A minibinder for an HK97 gp10 family phage protein

The surface covered by the binder was an exposed strand edge and the helices beside it, on an HK97 gp10 family phage protein from Comamonadaceae. The 63-residue minibinder paired its fourth strand with that edge and rested side chains against the helices. Every structure and outcome here was computed, and none was tested by experiment.

The target sequence was: MIKMSTDFLKLLGKMDRITAAAKKHTRPAAQAGAQVYQDEAQTRAPVSAKPHSTKGKKQTFQPGNFRNAIYQAHMKEESGEGVDKYRVGWNKKKAFYGGFLERGTSKMAAKPTIRPTYDAVKDVAEATALRTLQQGIAREMK

The starting binder was: QIILKGHKLDVSESPVKGLFVVIVETFDKDGFIEFSIKPFKNKKDAEEYIEKEIKEFIEKVLQ

A model of the two together, with the target as the first chain:
């Protein structure tokens, strides 16, 4: 039989409590990271000076429509039990042309929003998520 | 394109040392950012999770 010190057993219990606390704070942590991406994407989104329409469509879109279509969503079916996932993109109903903007077409040069957003703030988004997680754990472990 | 990162959350000042955090970032077929976070209490489990996520993403892209 291996004898274990009470200090070792206390450490094991503390790690279990910390892990449980971490799992309770993954959603606000993931959301904080996603918020960095959404905020930056909305800053970068092209905004026309006048109402516009896409070729072949009867619908006219107001200036700022694409910016206002940028959103984050909690992916419930891919989240749970200590993992939380968020998506940042555009609402395809509000701005179906977003893919044409992001990638361009044969007649239109790309005006990407999402990819430059990632490139610009990925380190900030990751750091913000980790800080939010750490802060949540610290509050719970007091 | 797949962007996967493993992070370790050191807790010497606040949370306890040894907590590992995996952040997975991918772009979906529309170009949207997908961002997830999962904590682990040991490095081996975090590494296995990263390998599983890479495999699943590759399978998804090949559909």
């Amino acid at each position: 039989m291996i004898k274990m010190s009470t200090d070792f057993l206390k450490l094991l219990g503390k790690m279990d409590r910390i892990t449980a606390a971490a799992k309770k704070h993954t959603r606000p942590a993931a959301q904080a990271g996603a918020q960095v991406y959404q905020d930056e994407a909305q800053t970068r989104a092209p905004v026309s000076a006048k109402p516009h329409s896409t070729k072949g469509k009867k619908q006219t879109f107001q200036p700022g429509n694409f910016r206002n279509a940028i959103y984050q969503a909690h992916m419930k079916e891919e989240s749970g039990e200590g993992v939380d996932k968020y998506r940042v993109g555009w609402n395809k109903k509000k701005a179906f042309y977003g893919g044409f903007l992001e990638r361009g077409t044969s007649k239109m040069a790309a005006k990407p929003t999402i990819r430059p957003t990632y490139d610009a703030v990925k380190d900030v988004a990751e750091a913000t998520a980790l800080r939010t997680l750490q802060q949540g754990i610290a509050r719970e472990m007091k | 394109q797949i962007i996967l990162k493993g992070h370790k959350l050191d807790v010497s000042e606040s949370p306890v040392k040894g907590l590992f955090v995996v952040i997975v970032e991918t772009f979906d077929k529309d170009g949207f950012i997908e961002f997830s976070i999962k904590p682990f209490k040991n490095k081996k489990d975090a590494e296995e999770y990263i390998e599983k996520e890479i495999k699943e993403f590759i399978e998804k892209v090949l559909q």

Each variant was built on the template, meaning the best design up to that point, and all mutations were in the binder.

We began with E34F/P39L, in the fourth strand. E34 had formed salt bridges with target K85 and R87 while lying near the target's acidic E78, and P39 had touched target A22, K23 and T26. Predicted binding went up, and this became the template. F34 lay against target M75, K85 and R87, while L39 kept proline's contacts and added a backbone hydrogen bond to target G82. Leucine has the amide hydrogen that proline lacks, which probably extended the strand pairing, though neither mutation was tested alone.

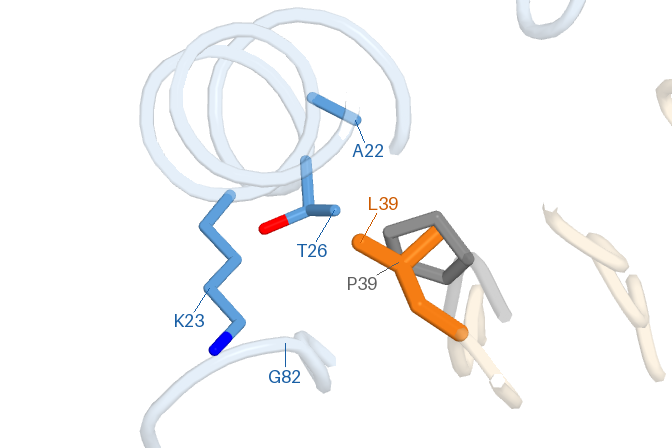
P39L beside target A22, K23, T26 and G82, with the old side chain gray, the new one orange and target residues blue. Only one of the repeated predictions is pictured each time, with dashes for its possible hydrogen bonds; some don't hold up in repeat predictions, and the text doesn't count them.

Next came V16W/K38Y, where V16 had touched target F8 and L12, and K38 target V83. Modelled affinity fell relative to the template, which was kept. Y38 still met V83, but W16 lay against target I18, Q134 and I137, where its bulk may have fitted poorly.

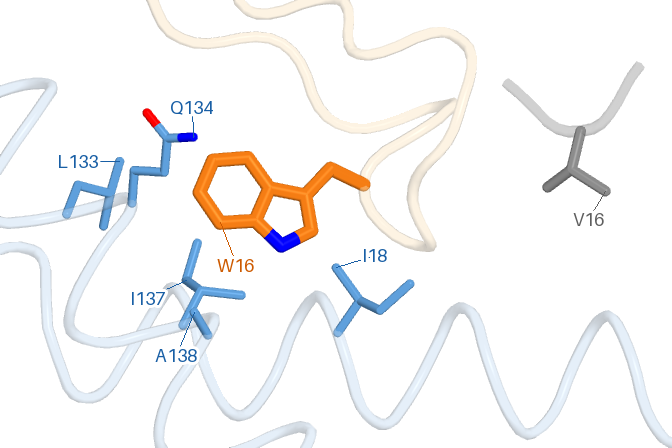
V16W near target I18, Q134 and I137, with the old binder laid onto the new pose.

In E25Q/F34D, the third-strand E25 had hydrogen-bonded to target Y37 and Y118 while close to target E126, and F34 had covered target M75, K85 and R87. The prediction was for much stronger binding, and both mutations were carried forward. Q25 kept those hydrogen bonds and added one to the backbone of target K122, while D34 restored the salt bridges to K85 and R87. Binder K8 and D10 also gained contacts with target Y118, and K8 with target D119. Together, the mutations probably relieved repulsion at one site and matched charges at the other.

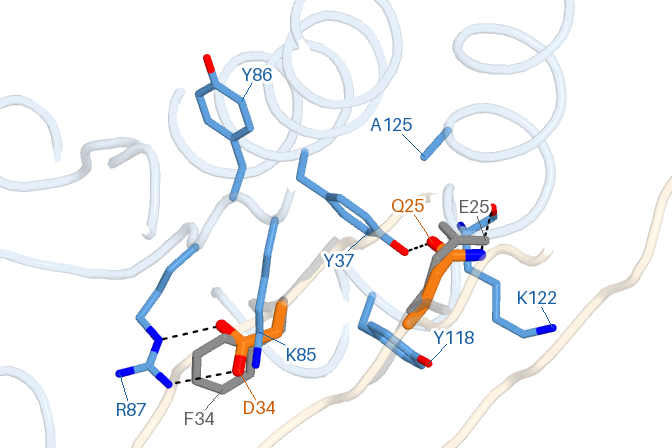
E25Q/F34D with target Y37, K85, R87, Y118 and K122.

L9P/I33E changed L9, which had only grazed target Y118, and I33, which had nestled among target Y37, I114 and Y118. The modelled binder became far less sticky. P9 made no steady contact, and E33 kept its backbone pairing but lost Y118. Burying a charge was probably costly, and proline may have disturbed the binder's second strand.

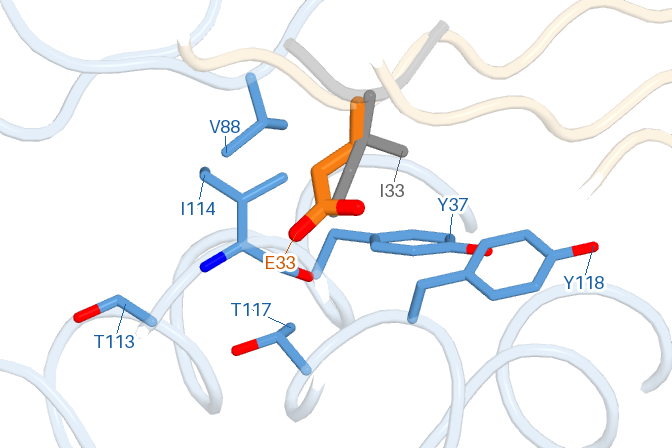
I33E among target Y37, V88, I114 and Y118.

D10A/I33M replaced the same isoleucine along with D10, which had a hydrogen bond to target Y118 and a salt bridge to target K122. This left predicted binding about as it was, so the template stood. A10 lost both bonds, while M33 kept isoleucine's partners and also leaned on target V88 and T117. Flexible, nonpolar methionine apparently suited the pocket.

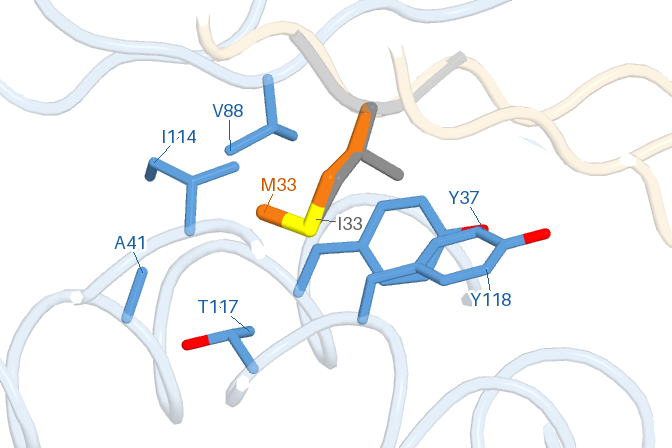
I33M among target Y37, V88, I114, T117 and Y118.

Before F32E/K38R, F32 had rested on target R87 and K92, and K38 on target V83. The variant showed a large loss in computed affinity. R38 retained V83, while E32 formed a salt bridge with R87 but lost K92. An ion pair was perhaps a poor substitute for a ring lying along the hydrocarbon stems of those side chains.

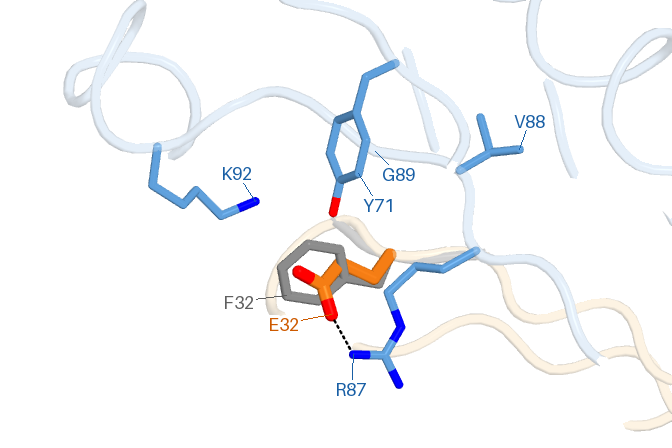
F32E near target Y71, R87 and K92.

F32Q/D34Y replaced that ring again, together with the aspartate bridging target K85 and R87. Predicted binding went down sharply. Q32 only brushed the target, and Y34 touched target M75, K85 and R87 without salt bridges. Lost packing and lost charge pairing may both have contributed.

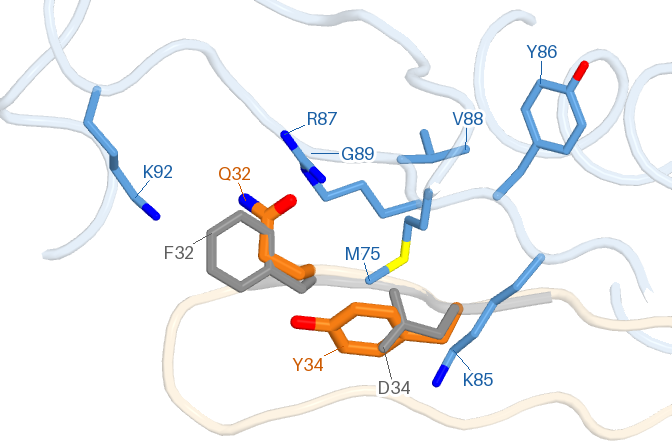
F32Q/D34Y with target M75, K85, R87 and K92.

In D30N/F32S, the loop residue D30 had made a backbone hydrogen bond with target K92, which F32 had also touched, along with target R87. Expected affinity fell far below the template's. N30 kept the hydrogen bond, but S32 reached only R87, and binder K8 and D10 lost contacts around target Y118. Again, a polar residue seemed a poor replacement for the ring.

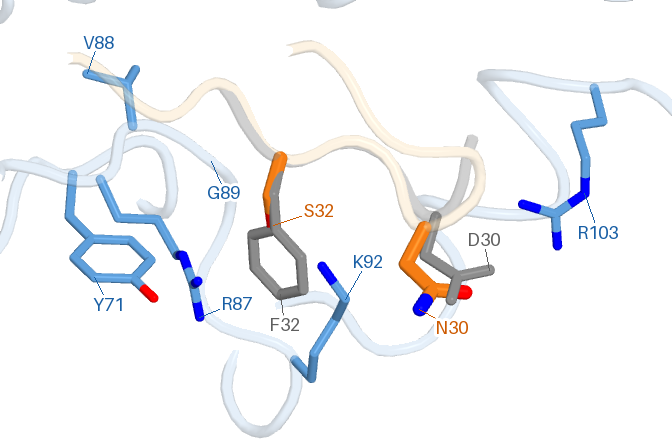
D30N/F32S near target R87, K92 and R103.

G18V/K41L altered two loops, where G18 had skimmed target M15 and K41 had leaned on target T19. On this prediction, binding was weaker. The pose shifted, V18 found no steady partner and L41 only grazed M15 and T19. Losing a flexible glycine may have reshaped its loop, though the contacts did not settle the cause.

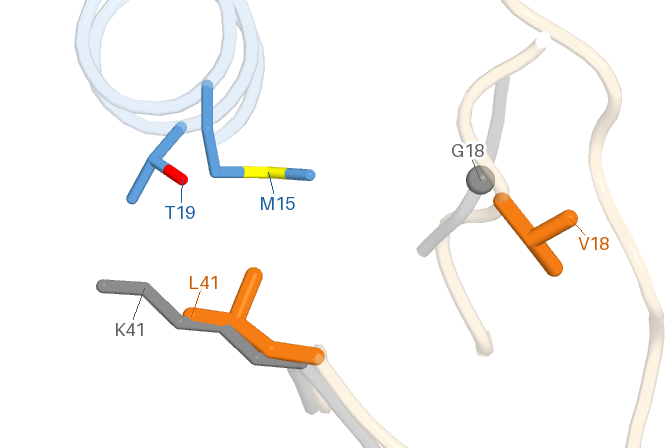
G18V/K41L beside target M15 and T19.

For G31R/K38V, G31 had lightly touched target V88, G89, W90 and I114, and K38 had met target V83. The modelled binder was about as sticky as before, and neither mutation was kept. V38 preserved its contact, while R31 hydrogen-bonded to the backbone of W90 but approached target K92. Repulsion between the positive charges may have offset the new bond.

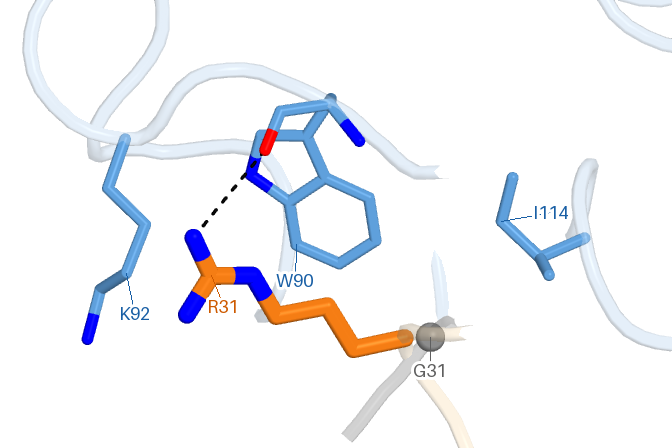
G31R beside target W90, K92 and I114.

F27V/D30Y changed F27, which had covered target I114, R115 and Y118, and D30, the partner of target K92. This left computed binding roughly unchanged, and the template stayed. V27 held R115 and Y118, while Y30 merely brushed target W90. Neither the full ring nor the loop's hydrogen bond appeared essential.

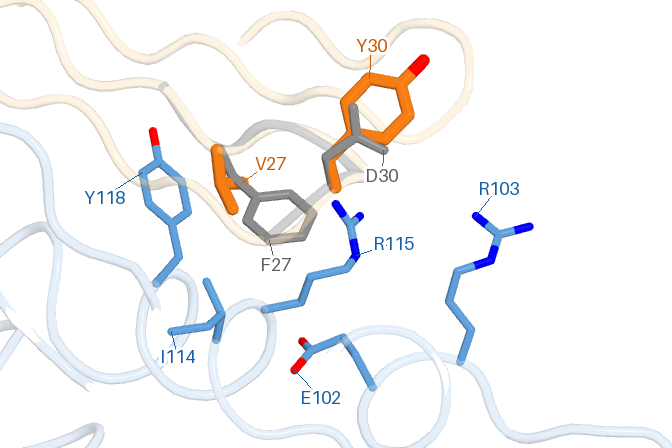
F27V/D30Y near target R103, I114, R115 and Y118.

In I33L/S36Y, I33 had sat among target Y37, I114 and Y118, and S36 against target K85. The result was a large loss in predicted affinity. Y36 still touched K85, and L33 kept Y37 and its backbone pairing but lost I114 and Y118. Leucine's different branching may have fitted the pocket badly, although the tyrosine could have shared the blame.

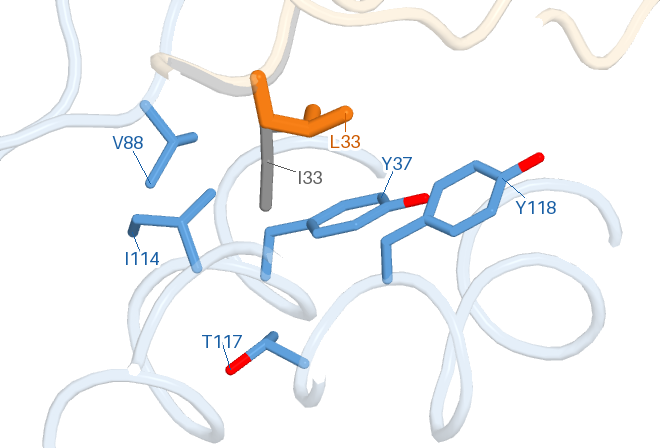
I33L among target Y37, I114 and Y118.

Q25F/I33W replaced that pocket isoleucine and the glutamine hydrogen-bonded to target Y37, Y118 and K122. Modelled binding dropped steeply. F25 touched the same residues without the hydrogen bonds, and W33 reached target A41 and T117 while losing Y37 and Y118. Two large rings probably crowded this region, besides giving up polar bonds.

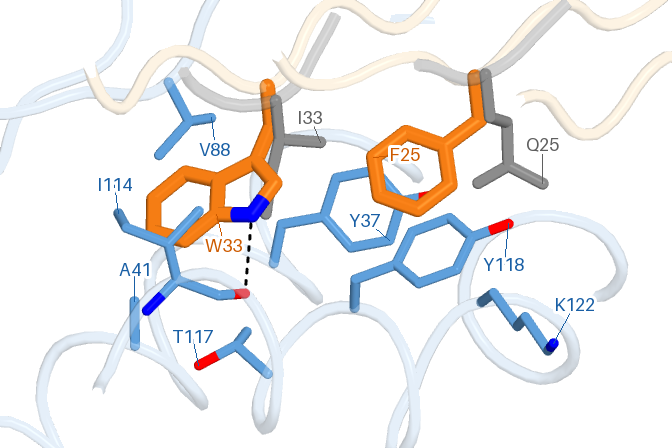
Q25F/I33W with target Y37, A41, I114, Y118 and K122.

L9E/D34Y changed L9, at the fringe of target Y118, and D34, paired with target K85 and R87. Predicted affinity fell a long way. E9 had no steady contact, and Y34 again traded salt bridges for packing that included target M75. Both variants carrying D34Y had fared badly, suggesting that the charge mattered, though neither isolated it.

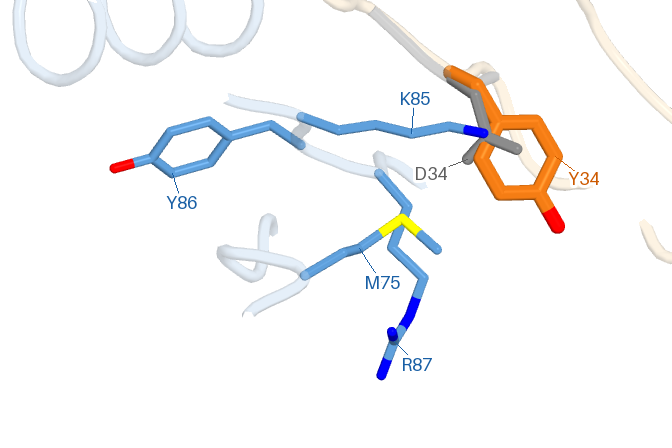
D34Y beside target M75, K85 and R87.

In D10N/F32L, D10 had bonded to target Y118 and K122, and F32 had rested on target R87 and K92. Binding was predicted to be little different, and the template remained. N10 stayed with both partners but lost the salt bridge, and L32 touched only R87. Serine had kept that contact too, so leucine's better showing may have reflected its larger nonpolar surface.

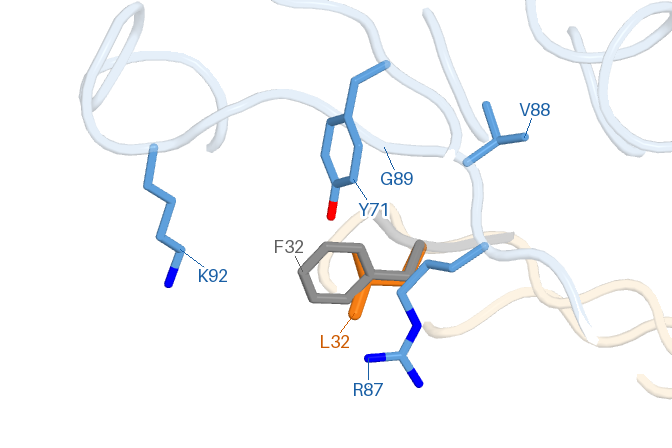
F32L near target Y71, R87 and K92.

F27L/K38R replaced the ring lying on target I114, R115 and Y118, and the lysine on target V83. There was essentially no change in computed affinity, and the template was retained. L27 kept R115 and Y118, and R38 kept V83, so both positions seemed permissive. That also pointed to F32E as the likelier cause of the loss with F32E/K38R.

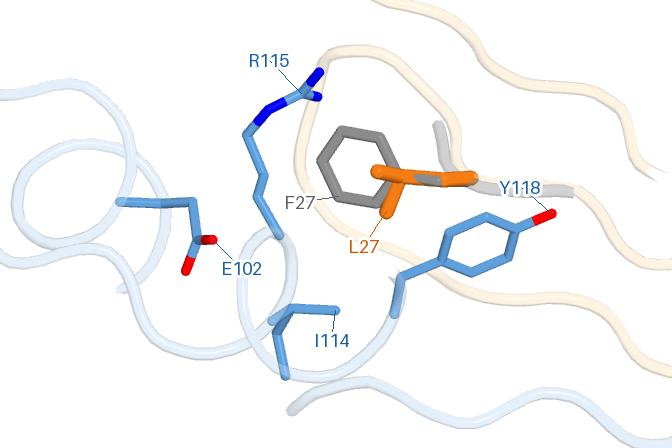
F27L beside target I114, R115 and Y118.

The best design overall was E25Q/E34D/P39L relative to the start, and it was predicted to bind far better, with a confidently modelled interface. Its sequence was: QIILKGHKLDVSESPVKGLFVVIVQTFDKDGFIDFSIKLFKNKKDAEEYIEKEIKEFIEKVLQ

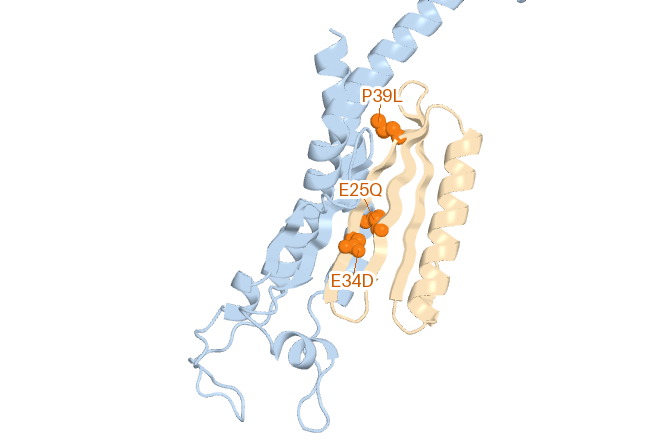
The final complex, with the target pale blue, the binder pale orange and side chains that differ from the start as orange spheres.

The predictions favored a binder whose fourth strand paired through the backbones of I33, D34's neighbor F35, I37 and L39 with target V88, Y86, D84 and G82, while those nonpolar side chains rested on the target's helices. They favored a neutral hydrogen-bonding residue at binder position 25, a short acid at 34 facing target K85 and R87, and phenylalanine or leucine at 32. At 33, shape seemed to matter as well as greasiness, with isoleucine or methionine preferred. Binder positions 10, 27, 30, 31 and 38 tolerated some change.

Because mutations came in pairs, each preference remained an inference. With that caution, the predictions argued against an acid at 25 near target E126, a polar residue at 32, glutamate, leucine or tryptophan at 33, giving up the charge at 34, and proline where a strand needed its backbone hydrogen bond.